Student: The target is a DUF393 domain-containing protein from Luteolibacter, possibly just one domain of it.

Target: MKTLRFYIHPECERCRRLSHFHRRFDWQHRIEHTTRTPATGELKPGQVVAQDIESGEYFQGHRAIQALCRTIPLYRIFLPLFWLKPVRDKLDLQLSGCVNGLCEV

Starting binder: GAGKTEDDAYEFVETMENIYVKEYKKLKKKGDKKKLKKFKKYFKKALKDAKKENPSNEEAKKFVKEAEKLLKKL

Predicted structure:
């Protein structure tokens, strides 16, 4: 049964490649990967959004990756990284659609 | 970043491992032993639990080997 919906931008090739890679480790097929627009709004290339299917809650930025890591068994080894503000900030920057501090709309 | 063929298949894992090593080294420099213990304990438990889910495919086995290498660095 699907428990997490993971939204990526359809024109982000890296996002699609990583999404395909994550499916290899989602042994119980808990993640629905989609390029549909989430209810939170349109994505910029490089942005990701995750949604908890049961609760309907959306996660953006580092929280989307954190949700992914909670869902994929082996990725749980990475969960302590999210305790660290520098890691959270770095992920938020990388997932904002920004390059070198400039956001691309 | 190391070689590209199989590393491309594990690009996310390599990225997260590099971040893990970098941040762990910072914690060691600060002498934050409590946080270091929490990181290592959680890592060991998460890896043990993941291995019980029977990663029979070759990609999962490779991921486990990489995670075990990372654990040795911690």
């Amino acid at each position: 049964m699907k428990t997490l919906r993971f939204y990526i931008h359809p024109e982000c090739e890296r996002c699609r490649r990583l999404s395909h890679f994550h499916r290899r480790f989602d042994w119980q097929h808990r993640i629905e990967h989609t390029t549909r627009t989430p209810a939170t709004g349109e994505l910029k290339p490089g942005q990701v959004v995750a949604q908890d299917i049961e609760s309907g809650e959306y996660f953006q930025g580092h929280r989307a990756i954190q949700a992914l890591c909670r869902t994929i068994p082996l990725y749980r080894i990475f969960l302590p990284l999210f305790w660290l503000k520098p890691v959270r900030d770095k992920l938020d920057l990388q997932l904002s659609g920004c390059v070198n501090g400039l956001c691309e709309v | 970043g190391a070689g590209k063929t199989e590393d491309d298949a594990y690009e996310f894992v390599e990225t997260m491992e590099n971040i893990y090593v970098k941040e762990y080294k910072k914690l060691k420099k600060k002498g934050d032993k409590k946080k270091l213990k929490k990181f290592k304990k959680y890592f060991k438990k998460a890896l043990k639990d993941a291995k019980k889910e029977n990663p029979s495919n070759e990609e999962a086995k490779k991921f486990v080997k990489e995670a075990e290498k990372l654990l040795k660095k911690l």

All structures and binding changes here are computed predictions, not observations.

The first round tries A9Y and E59Q. What happens?

Tutor: Binder Ala9 touches the target's Phe21, while Glu59 contacts target Phe25 and forms a salt bridge with Arg24. The prediction hardly moves, so the starting design stays. Tyr9 also reaches Phe25, but Gln59 loses that contact and the bridge, so the effects may cancel.

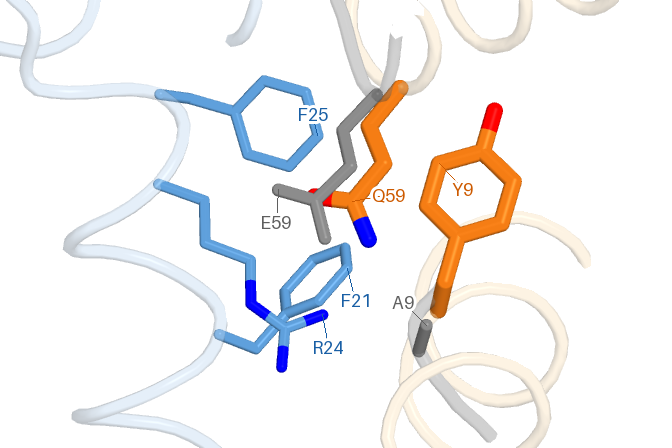
E59Q and A9Y near Phe21, Arg24 and Phe25, with old side chains gray, new ones orange and target residues blue. Dashes in these pictures mark polar contacts in a single prediction; the text goes by what most predictions agree on, which may be fewer bonds.

Student: What about D7K, in the first helix?

Tutor: Binder Asp7 has no steady target contact. Modelled binding is about the same, and the substitution is dropped. Lysine finds no partner either.

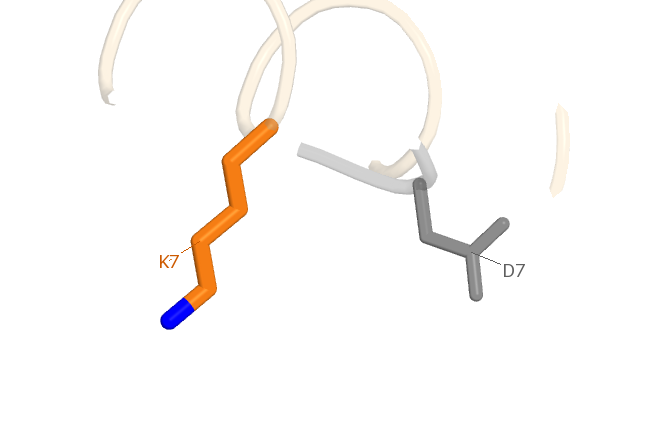
D7K, with the old binder overlaid on the new pose and no target residue nearby.

Student: And K4F with E59F?

Tutor: Binder Lys4 makes no lasting contact, and Glu59 has its bridge to target Arg24. The pair comes out ahead in the prediction and becomes the best design so far. Phe4 stays unengaged, while Phe59 meets the target's Phe21, Arg24 and Phe25. Aromatic packing may outweigh the lost bridge, though neither substitution is tried alone.

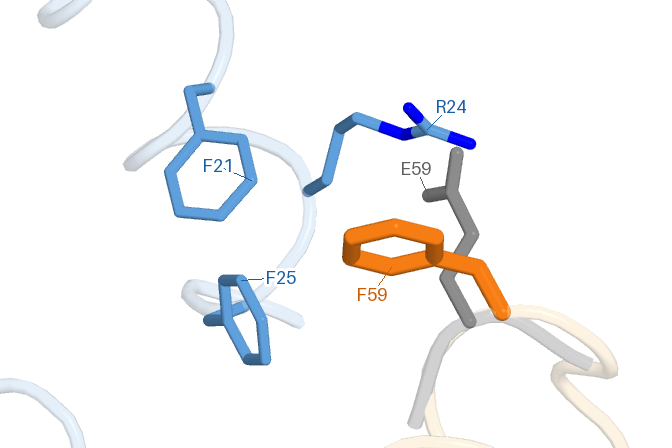
E59F beside target Phe21, Arg24 and Phe25.

Student: Building on that, how does E11W fare?

Tutor: Binder Glu11, in a loop, pairs with target Arg14. The modelled interaction gets weaker, so glutamate stays. Tryptophan reaches target Leu18, which apparently does not repay the lost salt bridge.

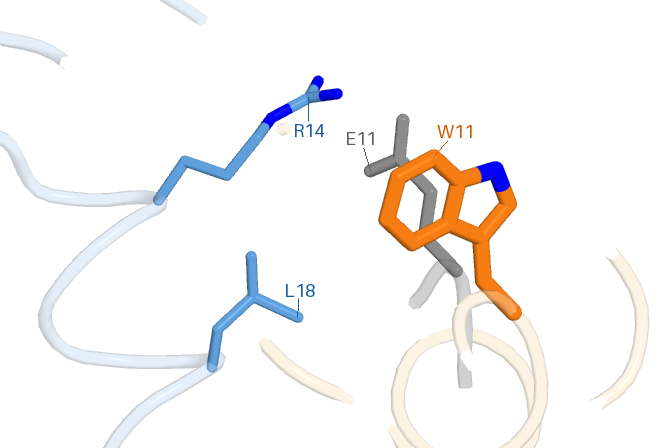
E11W with target Arg14 and Leu18.

Student: What do T15Y and A50N do?

Tutor: Binder Thr15 has no stable contact, while Ala50, in the third helix, nestles against target Trp27, Pro73 and Leu74. The pair falls far behind in the prediction and is discarded. Tyr15 finds no partner. Asn50 hydrogen-bonds to the backbone of Pro73 and Leu74 but loses Trp27, and may be too large or polar here.

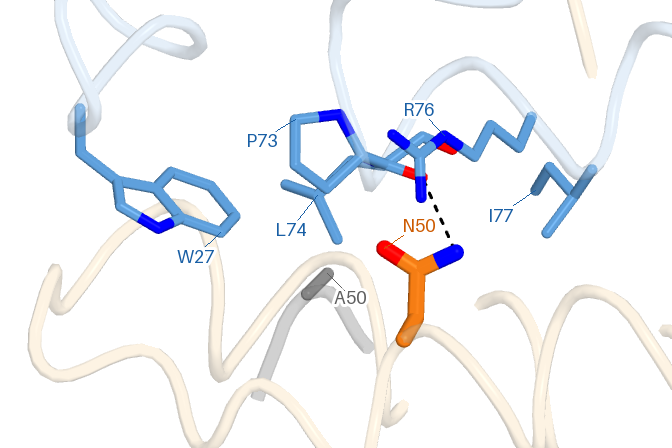
A50N among target Trp27, Pro73, Leu74, Arg76 and Ile77.

Student: Suppose D7K returns with Y20A?

Tutor: Binder Asp7 is still unengaged, but Tyr20, in the second helix, rests on target Ile77 and Leu81. This is expected to hurt badly and is not kept. No reliable pose emerges. Since D7K alone changed little earlier, losing the ring is the likelier cause.

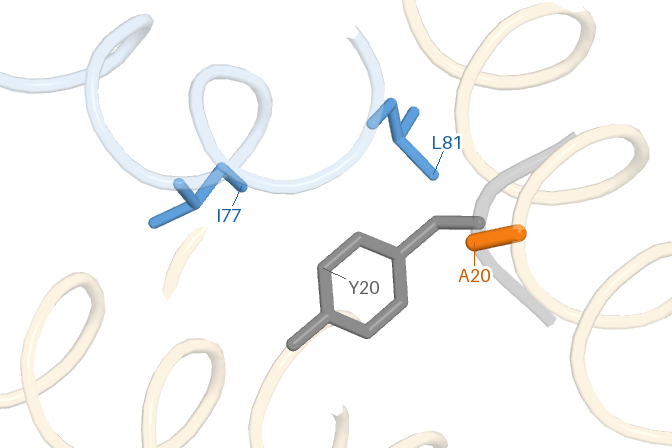
Y20A with target Ile77 and Leu81.

Student: And Y20K with N57S?

Tutor: Binder Tyr20 has those same partners, and loop residue Asn57 only grazes target Arg24 and Trp27. Predicted binding is much weaker, so both are dropped. Again the model cannot place the binder confidently, suggesting that a charged chain cannot replace the ring on this hydrophobic patch.

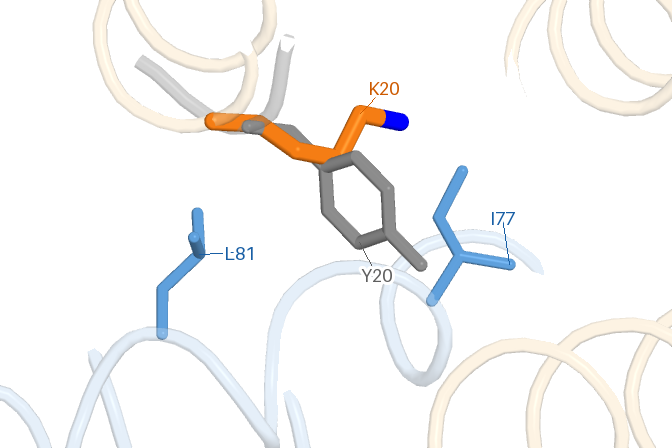
Y20K with target Ile77 and Leu81.

Student: How about A9I and I19V?

Tutor: Binder Ala9 touches target Phe21, and Ile19 lies against Leu81. The pair comes out behind in the prediction and is set aside. Ile9 adds no partner, while the shorter Val19 scarcely reaches Leu81, perhaps loosening the fit.

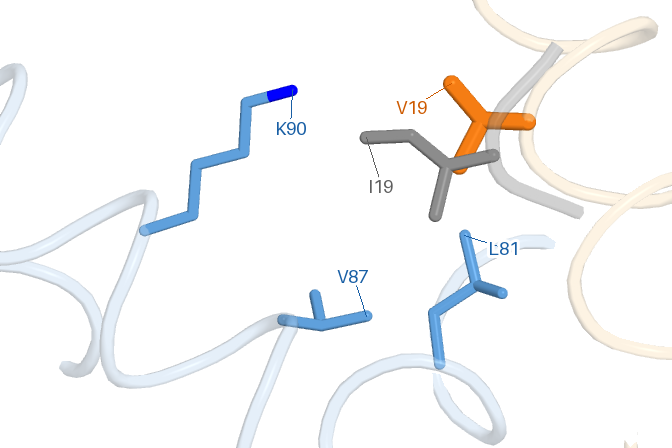
I19V near target Leu81, Val87 and Lys90.

Student: What if N57S accompanies F59H?

Tutor: Binder Asn57 is marginal, while Phe59 spans target Phe21, Arg24 and Phe25. The modelled interaction weakens, so neither is adopted. Ser57 has no steady contact, and His59 loses Phe21, plausibly because its ring is smaller and more polar.

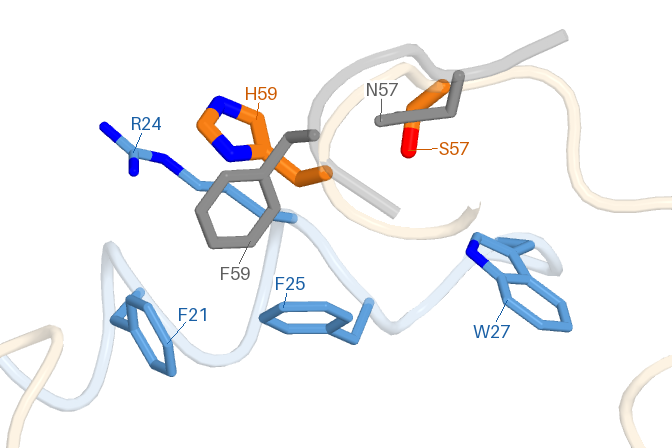
F59H and N57S near target Phe21, Arg24, Phe25 and Trp27.

Student: What comes of M16Y with F39I?

Tutor: Binder Met16 contacts target Phe78 and Phe82, while Phe39 covers Pro80, Leu81 and Trp83. The prediction puts this far behind, and it is dropped. Tyr16 trades Phe82 for Leu81, and Ile39 trades Leu81 for Leu84. A bulky ring or a branched chain may fit poorly, but their effects cannot be separated.

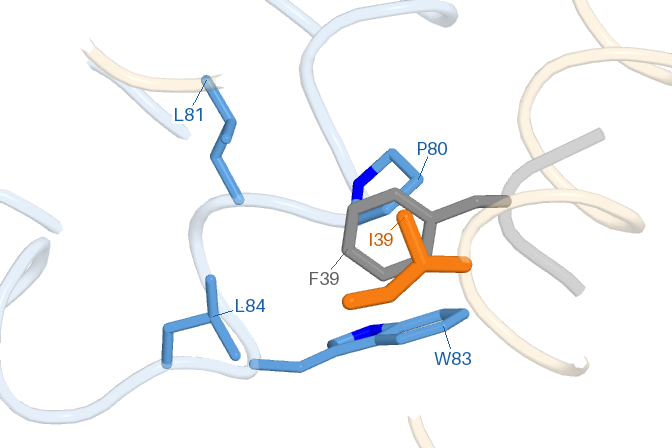
F39I with target Pro80, Leu81, Trp83 and Leu84.

Student: And A67Q, in the fourth helix?

Tutor: Binder Ala67 just brushes target Ile77. Predicted binding is essentially unchanged, so alanine stays. Glutamine packs against Ile77 to no evident benefit.

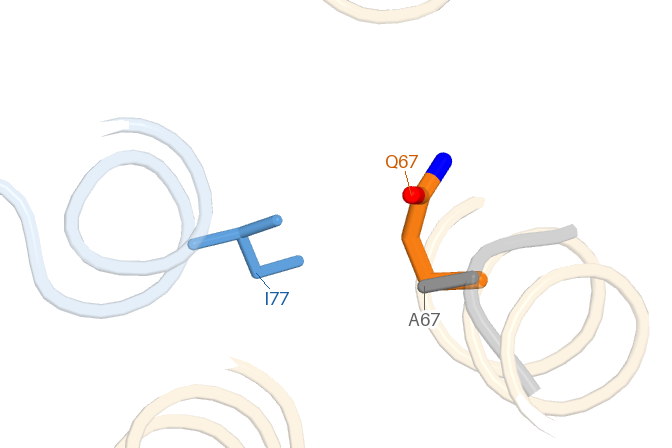
A67Q beside target Ile77.

Student: What about E53K with N54G?

Tutor: Binder Glu53 touches target Trp27 and Pro73 and pairs with Arg30, while Asn54 leans on Trp27. These substitutions are expected to hurt and are not kept. Lys53 loses the bridge and Trp27 and brings positive charge near target Arg76, while Gly54 hardly reaches Trp27. Repulsion and lost packing could both contribute.

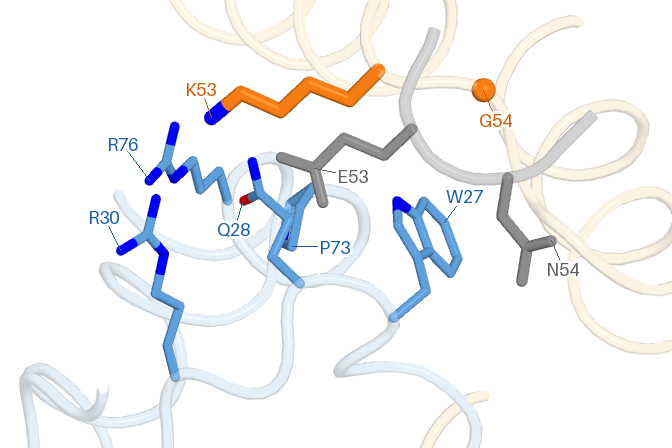
E53K and N54G near target Trp27, Arg30, Pro73 and Arg76.

Student: Does F43M change anything?

Tutor: Binder Phe43 sits on target Ile77. The variant comes out behind in the prediction, so phenylalanine remains. Methionine still touches Ile77, so the contact alone does not explain this; the rigid ring may support the helix bundle better.

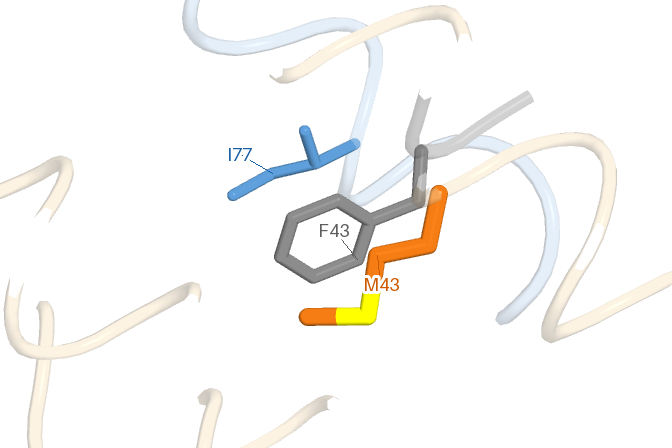
F43M beside target Ile77.

Student: And F39M?

Tutor: Binder Phe39 covers target Pro80, Leu81 and Trp83. The modelled interaction gets stronger, making this the best design so far. Methionine exchanges Leu81 for Leu84, and binder Leu27 now reaches Leu84 too. Isoleucine had the same partners, so any advantage may lie in methionine's flexibility.

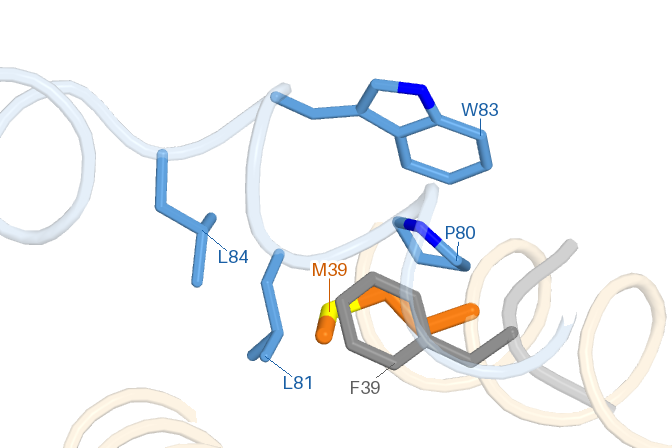
F39M with target Pro80, Leu81, Trp83 and Leu84.

Student: What happens with D8E and T15Y?

Tutor: In the current model, binder Asp8 pairs with target Arg17 and Thr15 touches Val105. The combination is expected to help, and both carry forward. Glu8 loses the bridge, while Tyr15 packs on target Lys90. A ring against lysine's long chain could be favorable, though the credit is uncertain. This also casts suspicion on A50N in the earlier pairing.

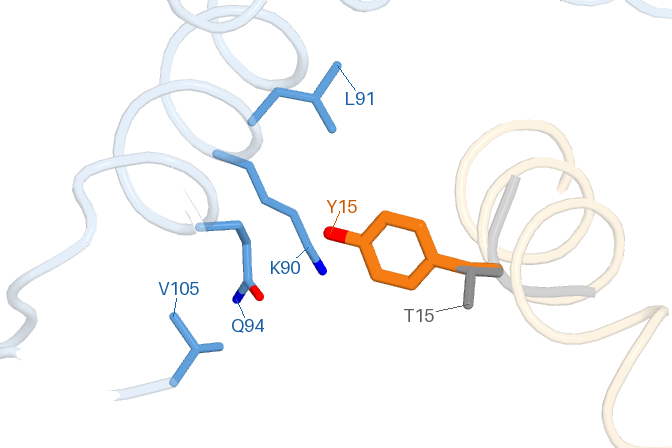
T15Y near target Lys90, Leu91, Gln94 and Val105.

Student: How do E53M and S56K fare?

Tutor: Binder Glu53 touches target Trp27 and Pro73, now bridging to Arg76, while Ser56 has no steady partner. The prediction is about level, so neither stays. Lys56 remains unengaged. Met53 keeps the packing and adds target Gln28, perhaps offsetting the lost bridge.

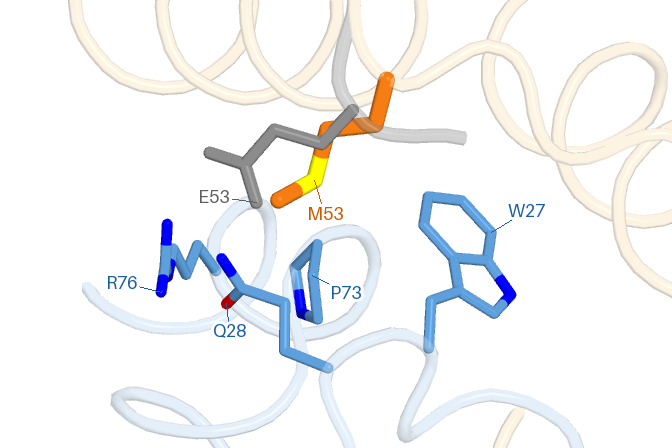
E53M with target Trp27, Gln28, Pro73 and Arg76.

Student: What if A67Q is tried on this design?

Tutor: Binder Ala67 still only skims target Ile77. This time the modelled interaction gets much weaker, and alanine is retained. Glutamine again meets Ile77, while binder Leu27 loses target Leu84 and binder Phe63 loses target Tyr75. The local contact does not explain the difference, but an outcome can evidently depend on the surrounding design.

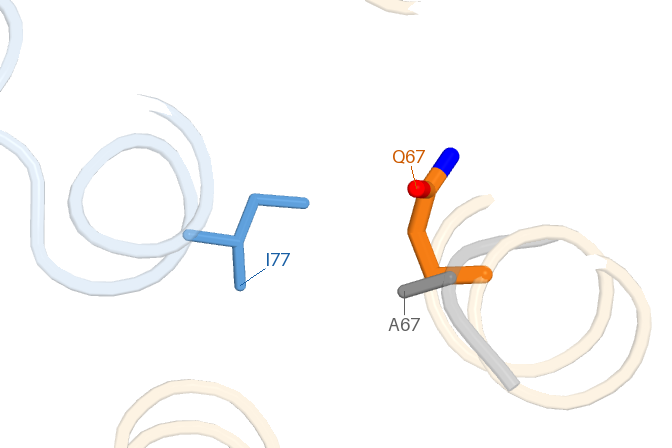
A67Q beside target Ile77.

Student: And F4V with N54M?

Tutor: Binder Phe4 grazes target Arg17, and Asn54 rests on Trp27. The pair comes out ahead in the prediction and is adopted. Val4 has no steady contact, while Met54 stays on Trp27. Its nonpolar chain may suit that ring better, although neither substitution is isolated.

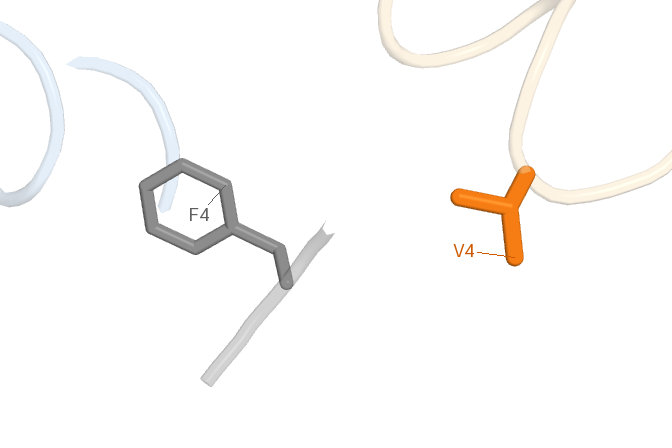
F4V, with the old binder overlaid on the new pose and no target residue nearby.

Student: What about E17L with A50N?

Tutor: Binder Glu17 touches target Phe78, and Ala50 contacts Pro73 and Leu74. The pair is expected to hurt and is dropped. Leu17 keeps Phe78, and Asn50 again adds backbone hydrogen bonds. Both rounds containing A50N fall behind, hinting that those bonds do not repay burying a larger, polar group.

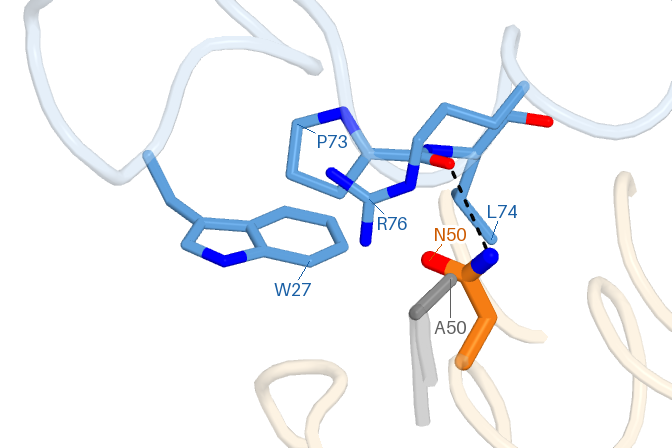
A50N with target Trp27, Pro73, Leu74 and Arg76.

Student: Which design is best overall?

Tutor: The one carrying K4V, D8E, T15Y, F39M, N54M and E59F. It comes out far ahead of the start in the prediction, with a confidently modelled interface.

Final binder: GAGVTEDEAYEFVEYMENIYVKEYKKLKKKGDKKKLKKMKKYFKKALKDAKKEMPSNEFAKKFVKEAEKLLKKL

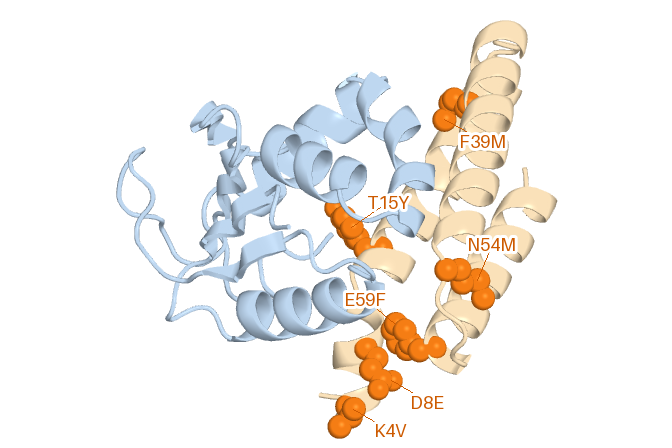
The final complex, with the target pale blue, the binder pale orange and side chains that differ from the start as orange spheres.

Student: So what does this target want from a binder?

Tutor: The predictions favor broad hydrophobic coverage. In the binder's second helix, that means Phe12 and Met16 against target Phe78, Ile19 and aromatic Tyr20 against Leu81, and Tyr15 on Lys90 with a hydrogen bond to Gln94. In the third, they favor flexible Met39 by target Pro80 and Trp83, aromatic Phe43 on Ile77, and small Ala50 by Pro73 and Leu74. Further along, binder Met54 suits target Trp27, and Phe59 joins Phe63 on target Phe21 and Phe25.

Charge appears to matter at the edges, with binder Glu11 preferred over tryptophan and Glu53 pairing with target Arg30 and Arg76, though methionine seems tolerated at 53. The predictions argue most strongly against removing the binder's ring at 20, and also against methionine at 43 and glutamine at 67. From paired substitutions, they more tentatively discourage valine at 19, asparagine at 50, lysine at 53, histidine at 59, and tyrosine at 16 combined with isoleucine at 39.